Biochemist: Which surface of the target does this binder cover? The target is EthD, an ethyl tert-butyl ether degradation protein from Hyphomicrobiales, and the design is a 66-residue minibinder.

Target sequence: MIVRTAFFEGVVRPGNEAAFESLLEDTLIPLWRQFPGAEDVSVLRPTVMDDGAPTYALVLATRYPDLATMDRALSSDIREATREPSNILKSLFDGRVFHVTFNGDDLLAKAG

Starting binder: SNSESVAKEFVKEEKALRARHEKYLKENGGSPDDYAKALLDFLKELKALAKEFLAKRAEAEEREAR

This is the structural model for those sequences.
């Protein structure tokens, strides 16, 4: 399976916390739920971190059955709809956003 | 298709809204309170646009499936 992961490495600027959360809950998450062909969409927030680990405001992980399905989602009108709200979200925190696409294996789902 | 037309209209409106907000901030970089209020008003407008887009998109997809 394929997981495309967006890492929002950094910290929400002091005073922007409510706006950051509002944009996520009211605009981005409703759009992210609609990615075509996605089997799962997870919004991840750090809670326990090893010393020396980067700080993340957010991690978004979207699971697809294959690269072709992911490519169709990244070319979709939903993806285009997220572009401007994502740019606004980036403006509310100090850091950077980078993506890694993983080829993964769900070890528990293959029990048998 | 009707769902593609809905999406194109939304993207156009979203870009226009963002451009208006960025222009306002560039021209009106006042007190922290003024900045915070403008941001909240902008996010309220964006929420309404996104909600309208998703509703119209779902309706258009339902019509196409008939």
């Amino acid at each position: 399976m394929i997981v495309r992961t967006a890492f929002f490495e950094g910290v929400v600027r002091p005073g922007n916390e409510a706006a950051f959360e509002s944009l996520l809950e009211d605009t981005l998450i409703p759009l992210w739920r609609q990615f075509p062909g996605a089997e799962d969409v997870s919004v991840l927030r750090p809670t326990v971190m090893d010393d020396g680990a980067p700080t993340y405001a957010l991690v978004l992980a979207t699971r697809y059955p294959d690269l072709a399905t992911m490519d169709r989602a990244l070319s979709s009108d939903i993806r285009e709809a997220t572009r401007e709200p994502s740019n606004i979200l980036k403006s509310l925190f100090d850091g950077r956003v980078f993506h890694v696409t993983f080829n993964g294996d769900d070890l528990l789902a293959k029990a048998g | 298709s009707n769902s593609e037309s809905v999406a194109k209209e939304f993207v156009k409106e979203e870009k226009a809204l963002r451009a208006r907000h960025e222009k306002y901030l560039k021209e009106n970089g006042g007190s922290p309170d003024d900045y915070a209020k403008a941001l909240l008003d902008f996010l309220k407008e964006l929420k309404a646009l996104a909600k309208e887009f998703l509703a119209k998109r779902a309706e258009a997809e339902e019509r196409e499936a008939r």

Structural biologist: Its two helices lie across helical stretches of EthD, roughly Ala19 to Leu31 and Asp77 to Ile88. All the structures and effects I describe are computed predictions, not measurements.

Biochemist: What does L46R do in the binder's second helix?

Structural biologist: Leu46 rests against the target's Thr27 and Pro85, and this mutation is predicted to impair binding severely. The variant cannot be placed reliably on EthD, probably because a long, charged side chain suits this largely nonpolar spot poorly.

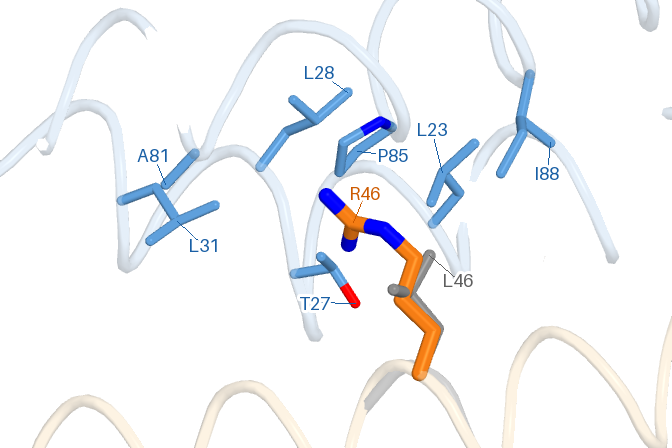
L46R overlaid on the parent's pose, with the old side chain gray, the new one orange and target residues, including Thr27 and Pro85, blue. These views use one predicted model apiece and draw its polar contacts as dashes; the text follows the consensus of the predictions, so the two can differ.

Biochemist: And L25V, in the first helix?

Structural biologist: Leu25 has no consistent contact with EthD. Valine is predicted to improve binding, so it enters the parent sequence, on which the next variant is built. It makes no consistent contact either, leaving the gain unexplained.

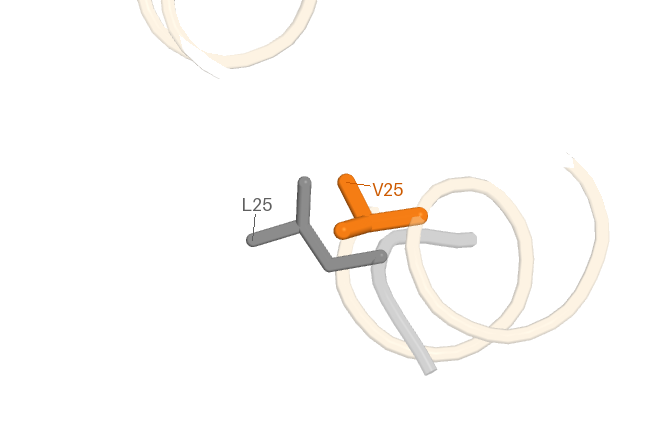
L25V, with the old binder overlaid on the new pose and no target residue near enough to draw.

Biochemist: What about R57V in the second helix?

Structural biologist: Arg57 lies against the target's Ile78 and forms a salt bridge with Asp77. The swap is predicted to destabilize the complex greatly. Valine keeps neither contact, presumably lacking both the reach and the charge.

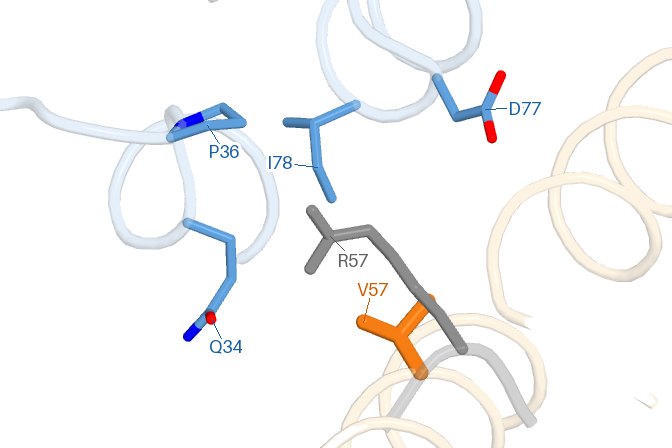
R57V beside target residues Asp77 and Ile78.

Biochemist: How does A7S fare?

Structural biologist: Ala7, early in the first helix, touches the target's Asp77. Serine is predicted to impair binding. The contact persists, so the cause is unclear, though serine's weaker preference for helices may contribute.

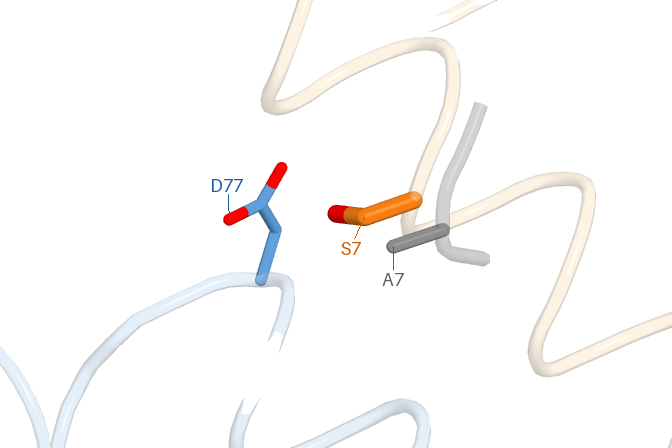
A7S next to the target's Asp77.

Biochemist: What if E14D shortens an acid in that helix?

Structural biologist: Glu14 sits against the target's Glu84 and Pro85. Predicted binding is essentially unchanged, and the parent sequence keeps glutamate. Aspartate touches only Glu84, suggesting that this position's contact with Pro85 matters little.

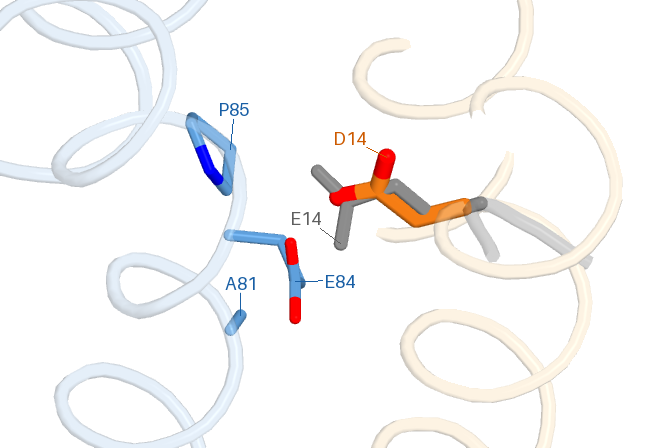
E14D with target residues Ala81, Glu84 and Pro85.

Biochemist: Back at Ala7, beside the target's Asp77, what does A7Q do?

Structural biologist: It is predicted to destabilize the complex. Glutamine reaches both Asp77 and Glu80 on EthD, but binder Val11 loses its contact with Glu80. Together with serine, this suggests that a small, nonpolar residue fits better.

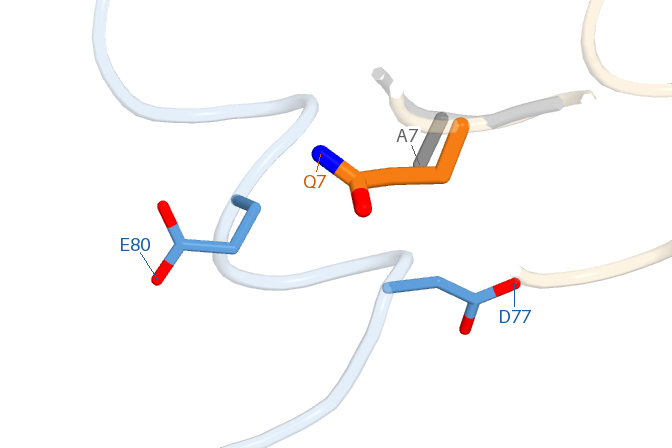
A7Q near the target's Asp77 and Glu80.

Biochemist: And L40R in the second helix?

Structural biologist: Leu40 meets the target's Ala18 and Ala19. The mutation is predicted to leave binding about the same and is not kept. Arginine has no lasting target contact, so the leucine's contacts seem dispensable.

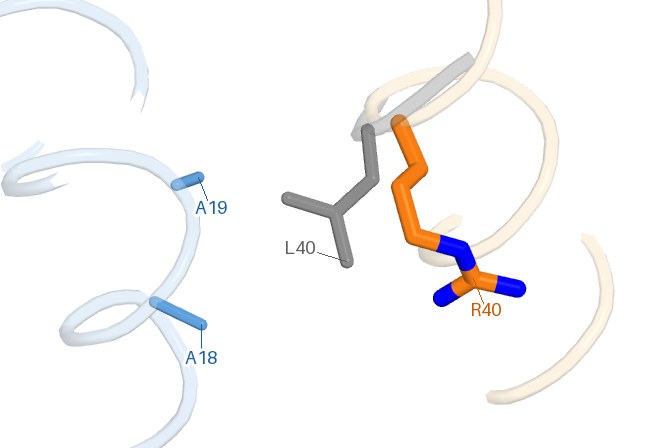
L40R alongside target residues Ala18 and Ala19.

Biochemist: What happens farther along that helix with L54D?

Structural biologist: Leu54 covers the target's Pro30 and Leu31. Aspartate is predicted to impair binding sharply, and no dependable bound arrangement emerges. A short, charged group is probably a poor cover for that hydrophobic patch.

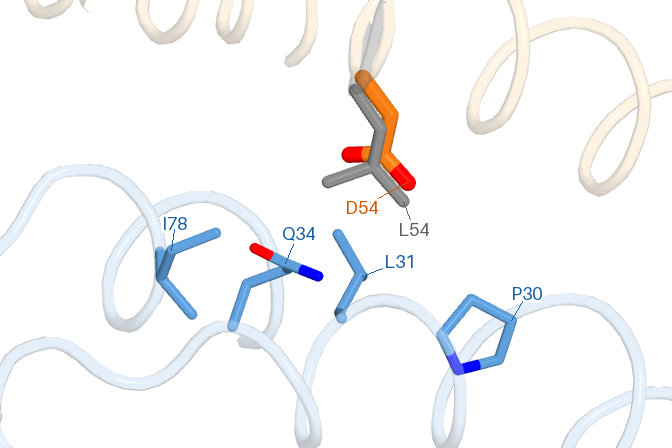
L54D superimposed on the parent's pose, near the target's Pro30 and Leu31.

Biochemist: How about K47M?

Structural biologist: Lys47, midway along the second helix, forms a salt bridge with the target's Asp26. Methionine is predicted to destabilize the complex strongly, leaving the binder's placement uncertain. It offers similar length without the charge, so the ion pair likely matters.

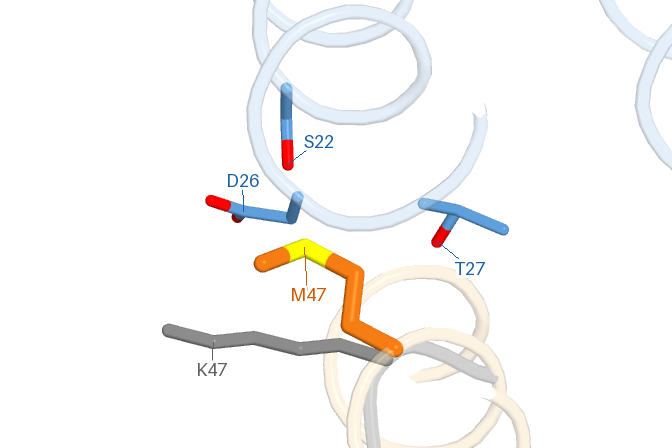
K47M superimposed on the parent's pose, with target residues Ser22, Asp26 and Thr27.

Biochemist: Binder Glu14 still touches the target's Glu84 and Pro85. What comes of E14A?

Structural biologist: This variant is predicted to improve binding greatly and becomes the parent sequence. Alanine touches only Glu84, as aspartate does, so the likely difference is relief of repulsion between neighboring acids. Alanine's preference for helices may also help.

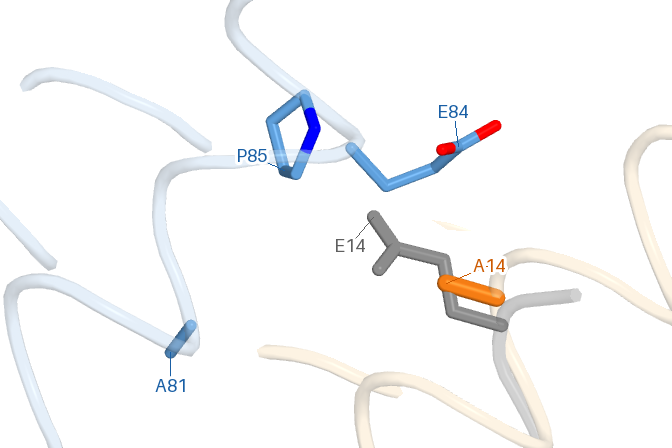
E14A with target residues Ala81, Glu84 and Pro85.

Biochemist: What does A36R do near the start of the second helix?

Structural biologist: Ala36 has no regular partner on EthD. Arginine is predicted to impair binding substantially. It forms a hydrogen bond to the backbone of the target's Gly15, while binder Leu40 loses contact with Ala18. That loss hardly explains the result, given L40R, but evidently an added hydrogen bond need not help.

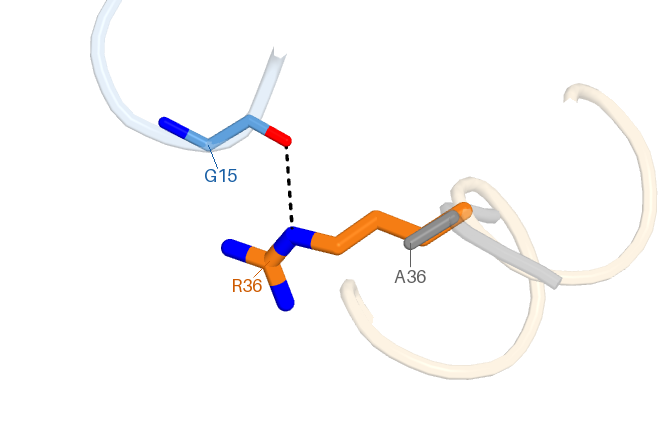
A36R close to the target's Gly15.

Biochemist: And L43W, in the same helix?

Structural biologist: Leu43 nestles against the target's Ala19 and Leu23. Tryptophan is predicted to destabilize the complex severely. There is no trustworthy placement to inspect, but its double ring may be too bulky for the space.

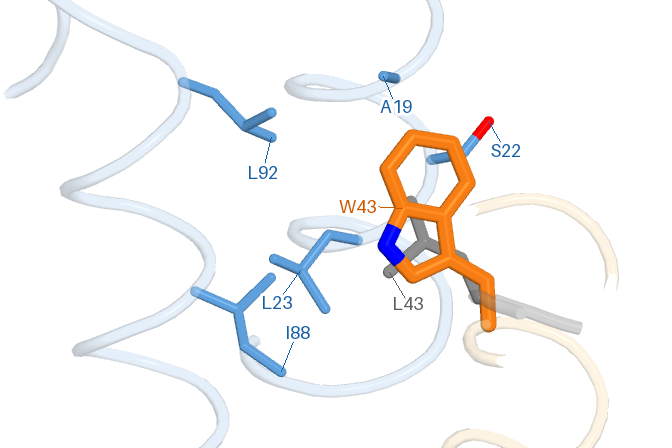
L43W among target residues including Ala19, Leu23 and Ile88.

Biochemist: Returning to binder Leu46, what about L46Q?

Structural biologist: In this parent sequence, Leu46 touches the target's Thr27. Glutamine is predicted to impair binding heavily. It contacts Ile88 instead, while binder Arg18 loses the target's Ile88 and binder Leu40 loses Ala18. Since arginine also fares poorly here, the position probably needs a hydrophobic side chain.

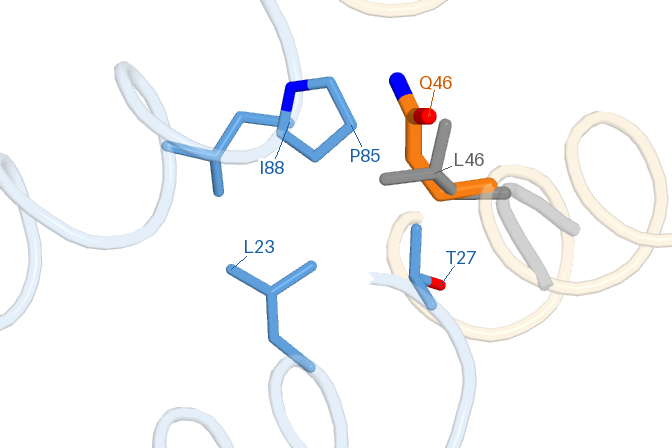
L46Q with the target's Leu23, Thr27, Pro85 and Ile88.

Biochemist: Binder Arg57 engages the target's Asp77 and Ile78. How does R57Q turn out?

Structural biologist: The mutation is predicted to destabilize the complex. Glutamine retains Ile78 but loses the salt bridge, and binder Leu40 again loses the target's Ala18. The penalty is milder than valine's, suggesting that reach and positive charge both contribute.

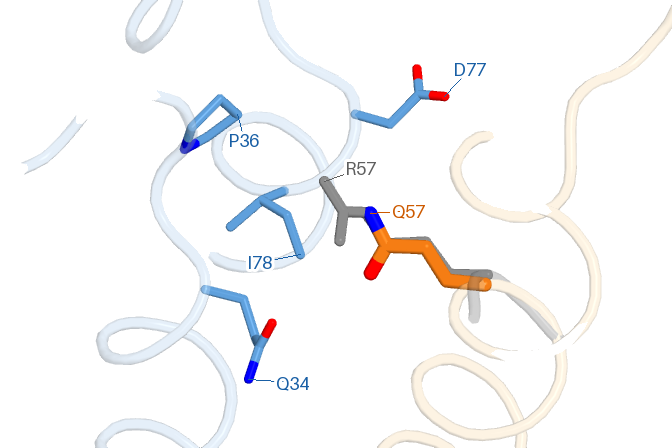
R57Q beside target residues Asp77 and Ile78.

Biochemist: What of L54Y, where leucine covers the target's Pro30 and Leu31?

Structural biologist: Tyrosine is predicted to impair binding greatly. It keeps both contacts and adds a hydrogen bond to the backbone of the target's Thr27, so the contacts don't explain the drop. Considering aspartate too, the site may prefer a medium-sized, wholly nonpolar side chain.

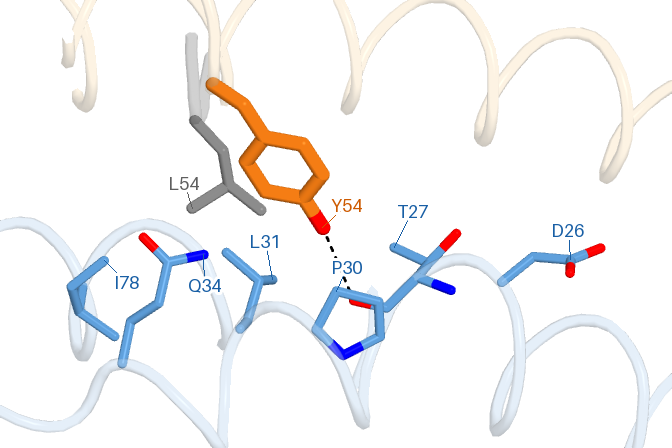
L54Y near the target's Thr27, Pro30 and Leu31.

Biochemist: And V11T in the first helix?

Structural biologist: Val11 leans on the target's Glu80. Threonine is predicted to stabilize the complex and joins the parent sequence. It forms a hydrogen bond with Glu80, while binder Ser3 gains contact with the target's Asp77 and binder Ala7 with Glu80. The hydroxyl likely gives the acid a partner while preserving valine's shape.

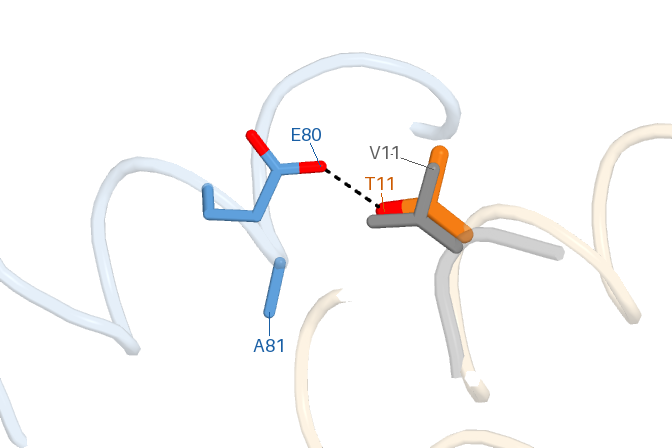
V11T next to target residues Glu80 and Ala81.

Biochemist: Which design comes out best overall?

Structural biologist: The one carrying L25V+E14A+V11T, a combination predicted to improve binding greatly over the start.

Its sequence is: SNSESVAKEFTKEAKALRARHEKYVKENGGSPDDYAKALLDFLKELKALAKEFLAKRAEAEEREAR

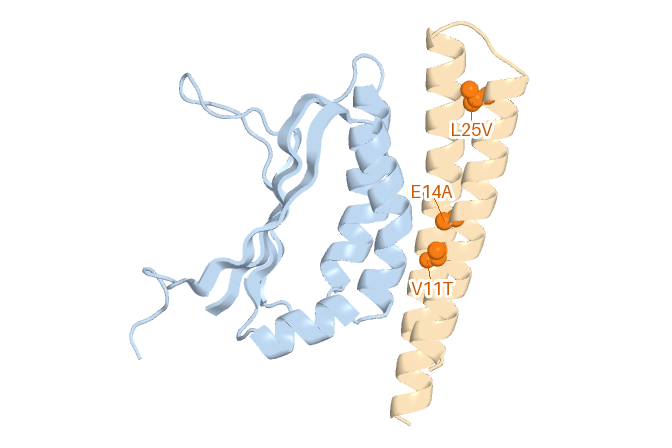
The final complex, with EthD pale blue, the binder pale orange and the side chains changed by L25V+E14A+V11T as orange spheres.

Biochemist: So what does this target want from a binder?

Structural biologist: The predictions favor a second helix that combines leucines with positive charges. Binder Leu43, Leu46 and Leu54 cover the target's Ala19, Leu23, Thr27, Pro30 and Leu31, while binder Lys47 and Arg57 pair with Asp26 and Asp77. The binder's Phe10, Leu39, Phe42 and Phe53 add nonpolar contacts, and its Arg18 pairs with the target's Glu84, though no variant tests those.

Along the first helix, facing EthD's acidic Asp77, Glu80 and Glu84, they favor small, neutral residues: alanine at 7 and 14, and threonine as a hydrogen bond donor at 11. Valine is preferred at 25 for no evident reason, and position 40 tolerates arginine. They argue against an acid at 14, arginine at 36, polar replacements at 7, 46 or 54, large aromatics at 43 or 54, and removing the positive charge at 47 or 57.